Q: The target is a DUF397 domain-containing protein from Pseudonocardiaceae: MTSNNTSTARRDGPTGAWFKSSRSKPNGNECVEVCFGTDLVHIRDSKDCGAGPVLSVPAGHWARFLDEVVGRAPVDSNTVIKIVIGADGGASLHARSNPDKILSYTPGEWSAFVAGVCNAEFDLPDTEVLAA

The starting binder is a nanobody: QVQLQESGGGLVQAGGSLRLSCAASGSDISDYQVGWYRQAPGKQRELVAVITRKKTYYADSVKGRFTISRDNAKNTVYLQMDSLRPEDTAVYYCNALIYDDAVVRYWGQGTQVTVSS

Co-folded model of the target and the binder:
């Protein structure tokens, strides 16, 4: 971690704060983290303490990515991230524009993310927020 | 443990209709994501329709012809299939995604739908 507070966002709101599923372990740094930027949504692995790759999804493509994560859209239907599910239930996210950018998650990390998606915790709040 | 039982499959002529049912036991599925998927011989299992607490989702190939719905009193999800075509022939599977404590996907055993020309 580059800081004790992975969310600094009282003033900056969703556009500058990294957040994780409510189902992630409270003291764990082993989770999918998401940050809403102005025109992009960013994904990282908290295990890397900010040192690892960051995958970025255009805001207009974010909903299709989430739908694929939970089986509401066909496999490989999103054009930004390849989702690979391992036999153990973990997952790898591969940036399609740069296949060397890979995030790898354990079954527990991935499961918490899936639950968060199902609970709408990662839905973009409003296009006006991102456009401002 | 949740158990899902599909029913309502069968043989039907093109242009006909069937209604599939997915009855759940062992847990209440009223607020969870439930979906229908199908697999034709030699093909990968593909999405048909999904219902969540708030929304419904459909594969493009079935949109306008199939309707997913839920009867929470019967703990059952339905797939109404109208204007059936030979390419709809497949085994249809129900899937529930439960996330009370751990996230678990439950699958039914499937029901065969055969559409004759």
């Amino acid at each position: 971690m580059t800081s004790n507070n992975t969310s600094t966002a009282r003033r900056d709101g969703p556009t500058g704060a990294w957040f994780k599923s409510s189902r992630s372990k409270p003291n764990g740094n082993e989770c999918v983290e998401v940050c809403f930027g102005t025109d992009l949504v960013h994904i990282r692995d908290s295990k890397d303490c900010g040192a690892g790759p960051v995958l970025s999804v255009p805001a207009g493509h974010w909903a299709r990515f989430l739908d694929e994560v939970v089986g509401r859209a066909p496999v490989d239907s999103n054009t930004v991230i390849k989702i690979v599910i391992g036999a153990d239930g973990g997952a790898s996210l591969h940036a399609r524009s740069n296949p060397d950018k890979i995030l790898s998650y354990t079954p527990g990390e991935w499961s918490a993310f899936v639950a968060g998606v199902c609970n709408a915790e990662f839905d973009l709040p409003d296009t006006e927020v991102l456009a401002a | 443990q949740v158990q899902l039982q599909e029913s309502g499959g069968g043989l039907v002529q093109a242009g006909g209709s069937l209604r599939l049912s997915c009855a759940a036991s062992g847990s209440d599925i009223s607020d969870y994501q439930v979906g229908w998927y199908r697999q034709a011989p030699g093909k990968q299992r593909e999405l048909v329709a999904v219902i969540t607490r708030k929304k419904t989702y459909y594969a493009d190939s079935v949109k306008g012809r199939f309707t997913i719905s839920r009867d929470n009193a019967k703990n059952t999800v339905y797939l109404q299939m109208d204007s059936l075509r030979p390419e709809d022939t497949a085994v249809y599977y129900c899937n529930a995604l439960i996330y009370d404590d751990a996230v678990v996907r439950y699958w039914g055993q499937g029901t065969q739908v055969t559409v004759s020309s």

Where do they meet?

A: The nanobody covers helical target residues, including V70, S111, A115, C118 and N119, and loop residues such as R23, G71 and R72. Numbering is sequential along each chain, with no antibody scheme. All structures and outcomes here are predictions, with no measurements behind them.

Q: What does Y99Q do in the binder's CDR3?

A: Y99 lies against target A115, C118 and N119, hydrogen-bonding to N119 and, through its backbone, to R23. The swap is predicted to weaken binding. No reliable pose emerges, but glutamine probably cannot cover the helix as a ring does.

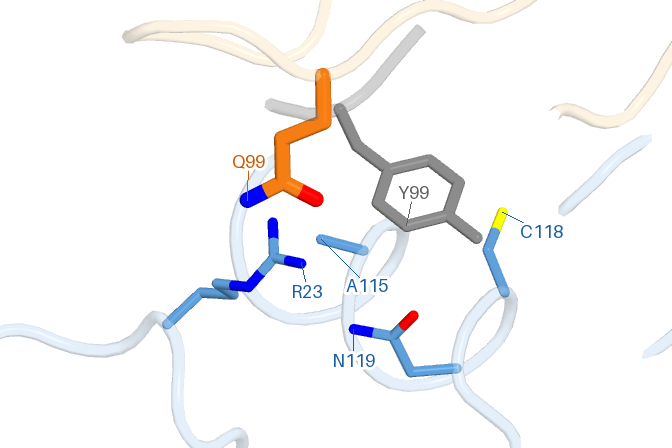
Y99Q overlaid on the earlier pose, with the old side chain gray, the new one orange, and target R23, A115, C118 and N119 blue. These views use one predicted model apiece and draw its polar contacts as dashes; only those that persist from model to model count as bonds in the text.

Q: What about Q33H in CDR1, Y57F in CDR2 and R105S in CDR3 together?

A: Binder Q33 and R105 hydrogen-bond to the target's V70 backbone. Q33 also bonds to target R72, against which Y57 rests. This design comes out behind in the prediction, so the start remains the running best. Its placement is uncertain; lost hydrogen bonds may matter, though no single swap can be blamed.

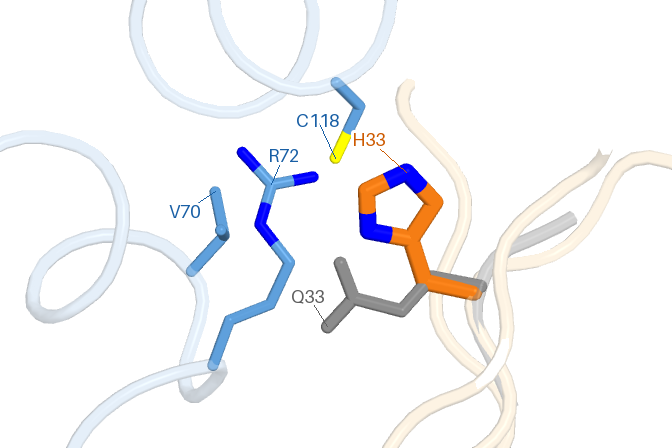
Q33H on the earlier pose, beside target V70, R72 and C118.

Q: And V50F in CDR2?

A: V50 touches target R72. Predicted affinity increases greatly, making this the running best. F50 still meets R72, but the binder shifts: Q33 gains contact with target V70 and C118, and T52 hydrogen-bonds to the C118 backbone. Binder L47, Y57 and L97 lose their respective contacts with A73, R72 and C118. An aromatic face plausibly suits arginine's flat, charged group, and the repositioning may help too.

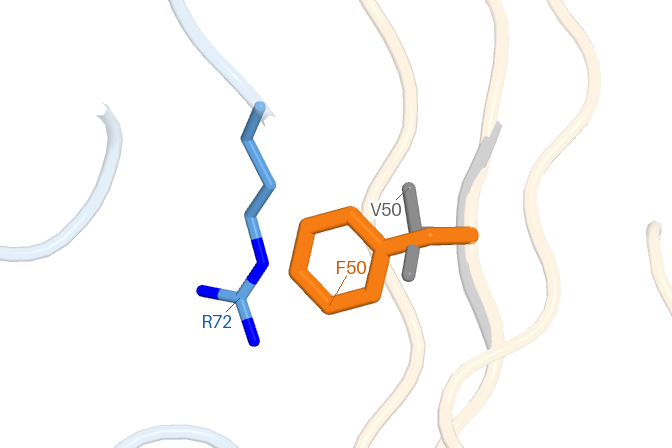
V50F beside target R72, with the old binder laid onto the new pose.

Q: How does R105L fare on that background?

A: R105 now only grazes target G71. The swap is predicted to strengthen binding and is kept. Leucine also just grazes G71, while a backbone hydrogen bond to target S111 passes from binder D100 to D101, and binder L47 leaves R72. These contacts do not clearly explain the gain.

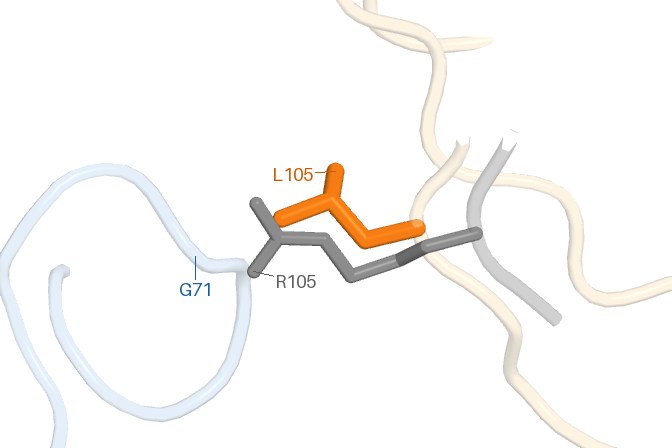
R105L beside target G71.

Q: What happens with Y99F?

A: Y99 now covers target V114, A115 and C118. Predicted affinity is about unchanged, and tyrosine stays. Phenylalanine covers the same patch, touches R23 and makes a backbone hydrogen bond to S111, while binder D100 takes back D101's bond. The hydroxyl seems dispensable.

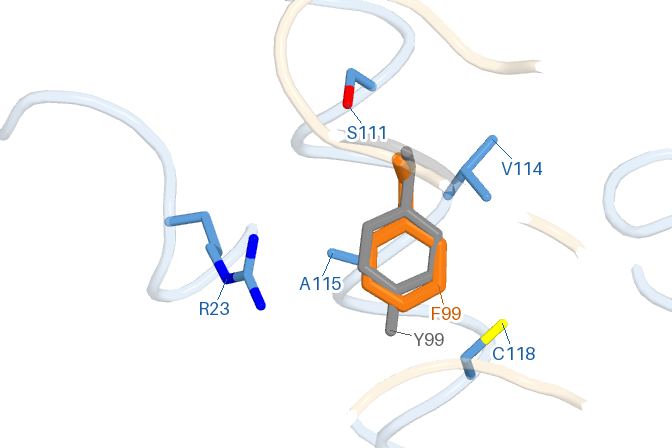
Y99F among target R23, S111, V114, A115 and C118.

Q: What about F50L and K54S in CDR2, with L97V in CDR3?

A: On the target, F50 meets R72, K54 meets N119, and L97 meets V70 and V114. Predicted affinity decreases sharply, and the swaps are dropped. There is no dependable pose. Each side chain shrinks, so together they may leave gaps at the interface.

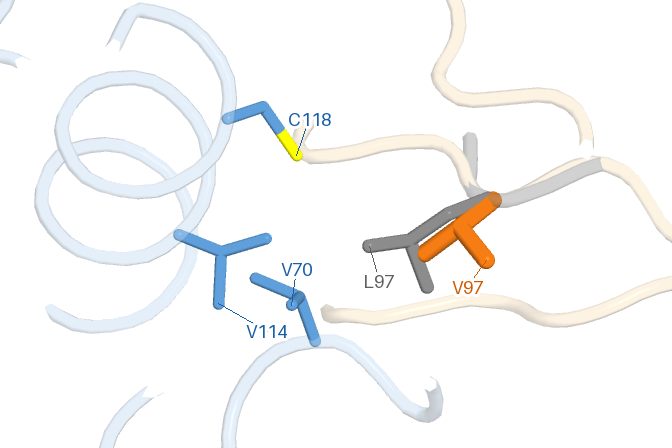
L97V on the earlier pose, near target V70, V114 and C118.

Q: And D101Y, V103R and L105F, all in CDR3?

A: D101 has a backbone bond to target S111, V103 nestles against W110, S111 and V114, and L105 brushes G71. The combination is predicted to be very damaging and is discarded. The binder cannot be placed confidently. One possible cause is a long, charged arginine on valine's largely nonpolar patch.

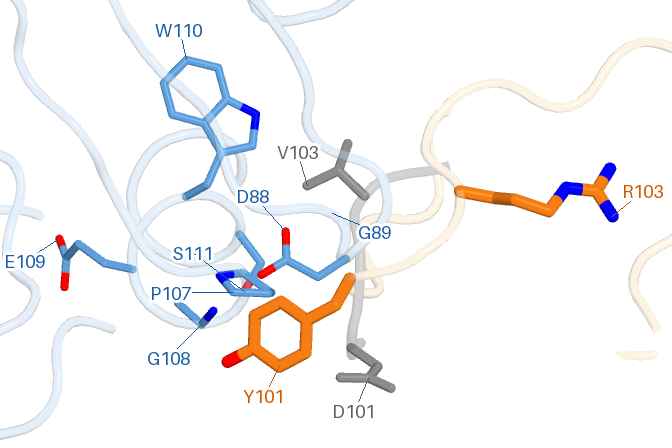
V103R and D101Y on the earlier pose, near target residues including P107, W110 and S111.

Q: What does Y99K do?

A: The tyrosine ring lies across target V114, A115 and C118. Lysine scores far below the running best in the prediction, so Y99 stays. No trustworthy pose results, but this nonpolar surface probably favors a ring over a flexible, charged chain.

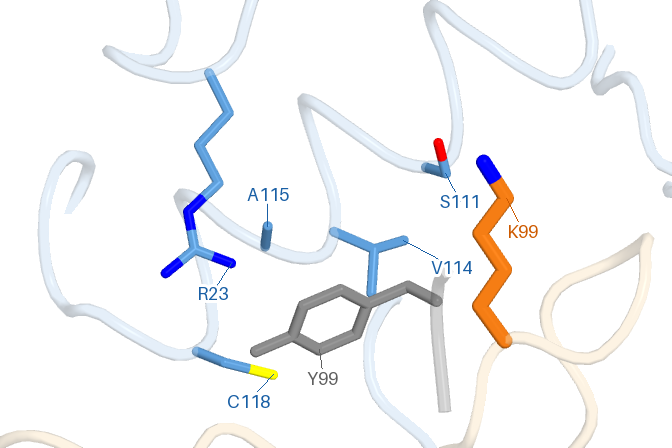
Y99K on the earlier pose, near target R23, S111, V114, A115 and C118.

Q: How about D28S in CDR1, F50Y in CDR2 and A102I in CDR3?

A: D28 has no steady target contact, F50 rests on R72, and A102 skims target G89. Predicted affinity increases, and all three swaps carry forward. Y50 keeps the R72 contact and adds a hydrogen bond to it. S28 still lacks a steady partner, I102 lightly touches target D88, P107 and S111, and the S111 backbone bond moves from binder D101 to D100. The new hydroxyl is a plausible contributor, but its effect is not isolated.

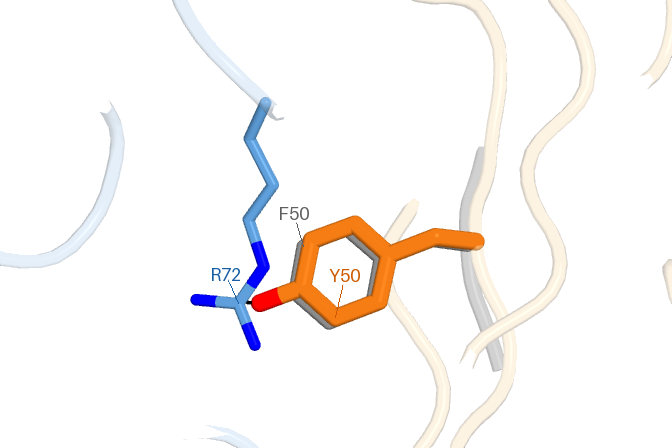
F50Y beside target R72.

Q: What follows from Y50Q, L97I and Y99F together?

A: Y50 bonds to target R72, and L97 touches V70 and V114. Y99 covers V114, A115 and C118, with backbone bonds to R23 and S111. This design falls far behind in the prediction and is set aside. Its pose is unresolved. Since Y99F alone is tolerated earlier, suspicion falls on the lost ring at 50 or the altered branching at 97.

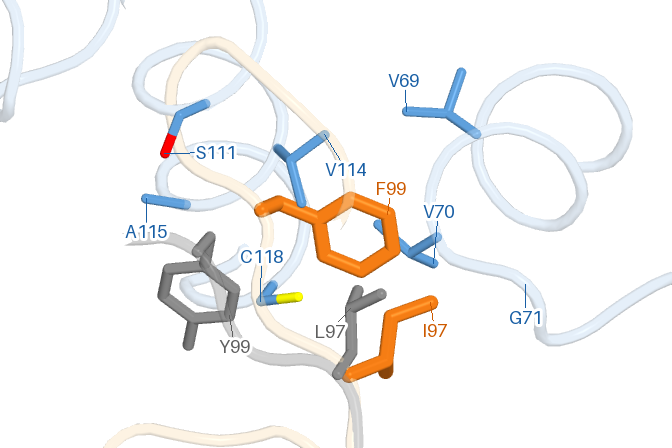
Y99F and L97I on the earlier pose, near target residues including V70, V114 and C118.

Q: And K54R, L97P and D101Y?

A: K54 leans on target N119, L97 on V70 and V114, and D101 just reaches P107, G108 and S111. These swaps are predicted to weaken binding greatly, and none is kept. With no reliable pose, the cause is uncertain, though proline could distort the base of CDR3.

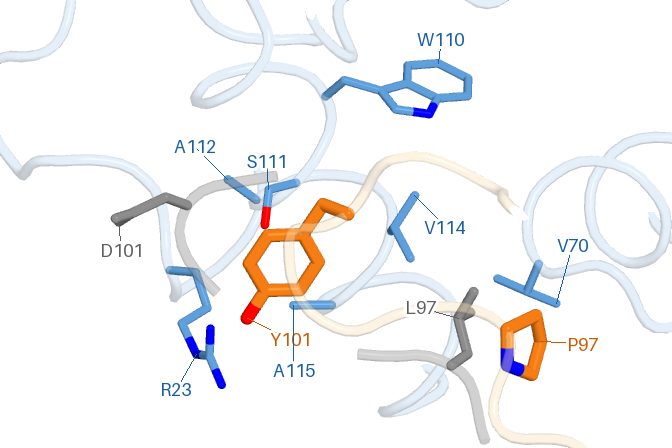
D101Y and L97P on the earlier pose, near target residues including V70, S111 and V114.

Q: What about Q33I alone?

A: Q33 touches target V70, R72 and C118, hydrogen-bonding to R72 and the V70 backbone. Predicted affinity decreases steeply, so glutamine stays. No convincing pose appears, but isoleucine's side chain cannot form those bonds, which likely matters.

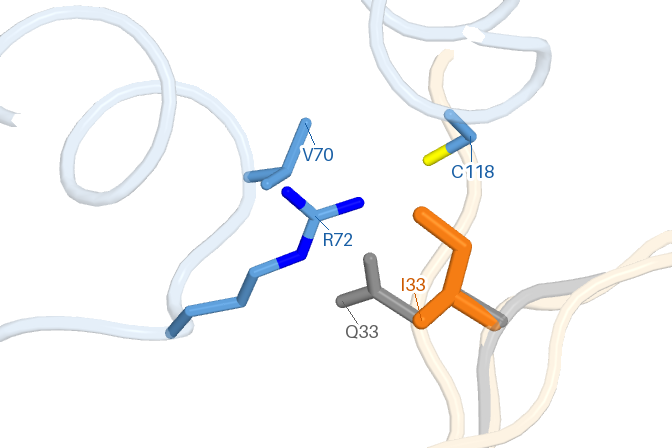
Q33I on the earlier pose, beside target V70, R72 and C118.

Q: And Q33E?

A: This replaces the same amide linking target V70 and R72. It scores below the running best in the prediction and is dropped. Glutamate forms a salt bridge with R72 and touches C118, but the V70 bond disappears, as does the bond from binder framework residue Y37 to the G71 backbone. Glutamine can donate a hydrogen bond to a backbone carbonyl while charged glutamate cannot, which may outweigh the salt bridge.

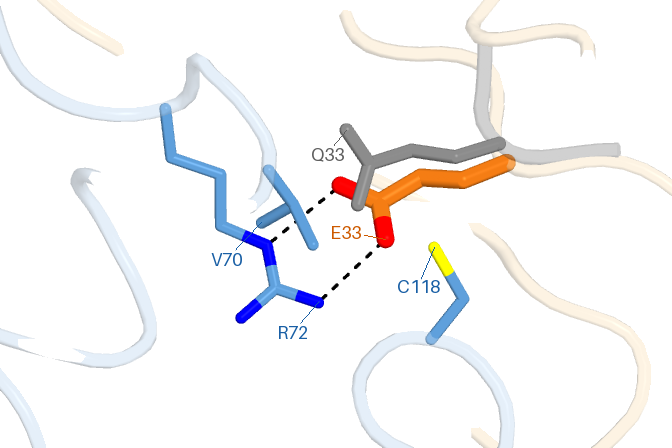
Q33E beside target V70, R72 and C118.

Q: What does Y99F do in the current running best?

A: Y99 sits on target V114, A115 and C118, with backbone bonds to R23 and S111. The swap is predicted to be tolerated, with no clear change, and tyrosine is retained. F99 preserves these contacts except the R23 bond, again suggesting that the ring does the work.

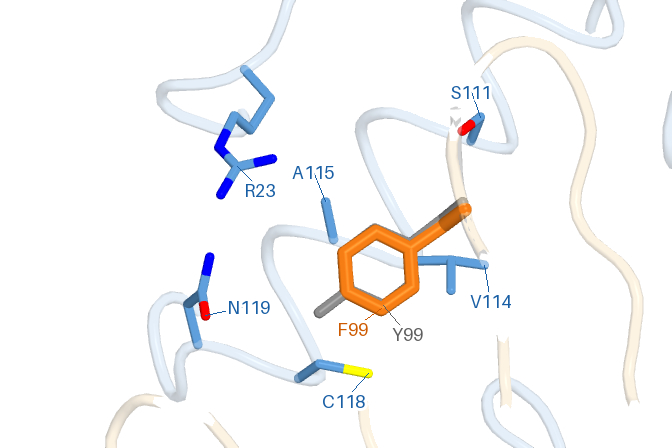
Y99F among target R23, S111, V114, A115, C118 and N119.

Q: How does V103K fare?

A: V103 fits against target W110, S111 and V114. Predicted affinity decreases greatly, so valine stays. The binder shifts, with lysine touching V114 and bonding to the target's V69 backbone. The hydrogen bonds from binder Y50 to R72 and D100 to S111 are lost. A long, charged chain apparently cannot settle where compact valine does.

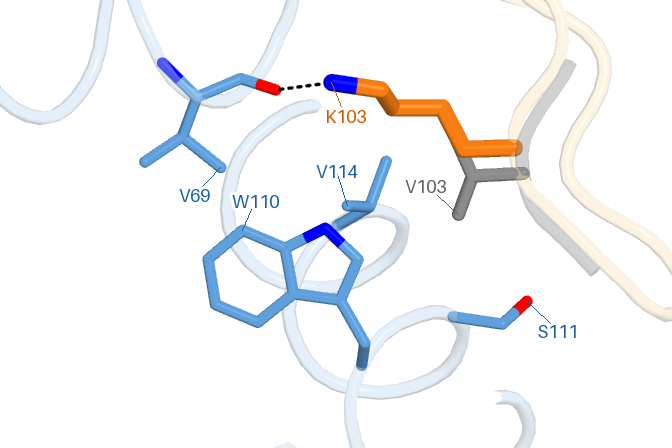
V103K near target V69, W110, S111 and V114.

Q: And R53K in CDR2, with D100F and V103K?

A: R53 brushes target N119, D100 has its backbone bond to S111, and V103 contacts W110, S111 and V114. The design comes out far behind in the prediction and is not kept. K53 still brushes N119, but F100 and K103 have no steady contacts, and binder Y99 loses its S111 bond. V103K may suffice to explain this, given its result alone.

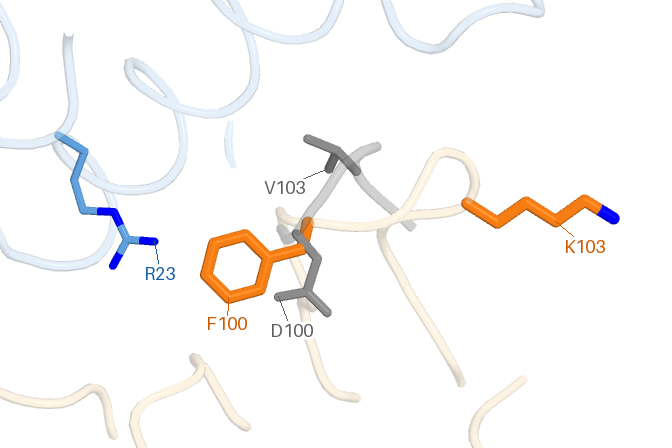
V103K and D100F with target R23, the old binder laid onto the new pose.

Q: Which design is best overall?

A: The one carrying D28S, V50Y, A102I and R105L, which has a confidently modelled interface and a predicted affinity far above the start: QVQLQESGGGLVQAGGSLRLSCAASGSSISDYQVGWYRQAPGKQRELVAYITRKKTYYADSVKGRFTISRDNAKNTVYLQMDSLRPEDTAVYYCNALIYDDIVVLYWGQGTQVTVSS

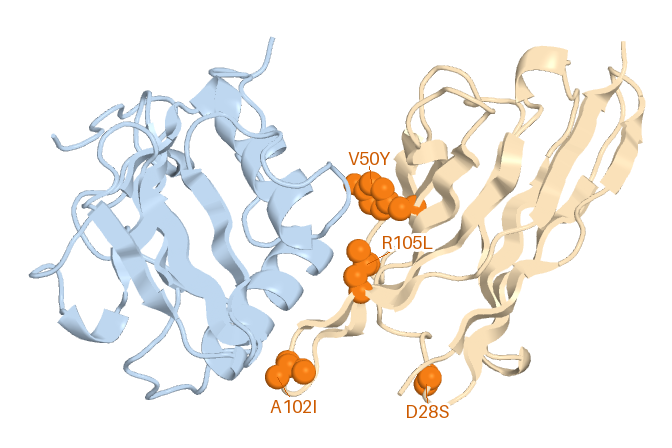
The whole final complex, target pale blue and binder pale orange, with side chains that differ from the start as orange spheres.

Q: What does this target want from a binder?

A: Around target V70 and R72, the predictions favor an aromatic residue at binder position 50 and glutamine's hydrogen-bonding amide at 33. Along the target's W110 to C118 stretch, they favor tyrosine or phenylalanine at 99 and compact, nonpolar valine at 103. Leucine at 97 probably helps, though it is only changed alongside other swaps, and leucine is preferred to arginine at peripheral position 105.

In the model, binder Y37, T52 and D100 add hydrogen bonds involving backbone atoms, K54 rests on target N119, and K55 forms a salt bridge with target D123 despite lying near the like-charged R72. The predictions argue against lysine at 99 or 103, losing the ring at 99, and giving up Q33's amide, even for a salt bridge.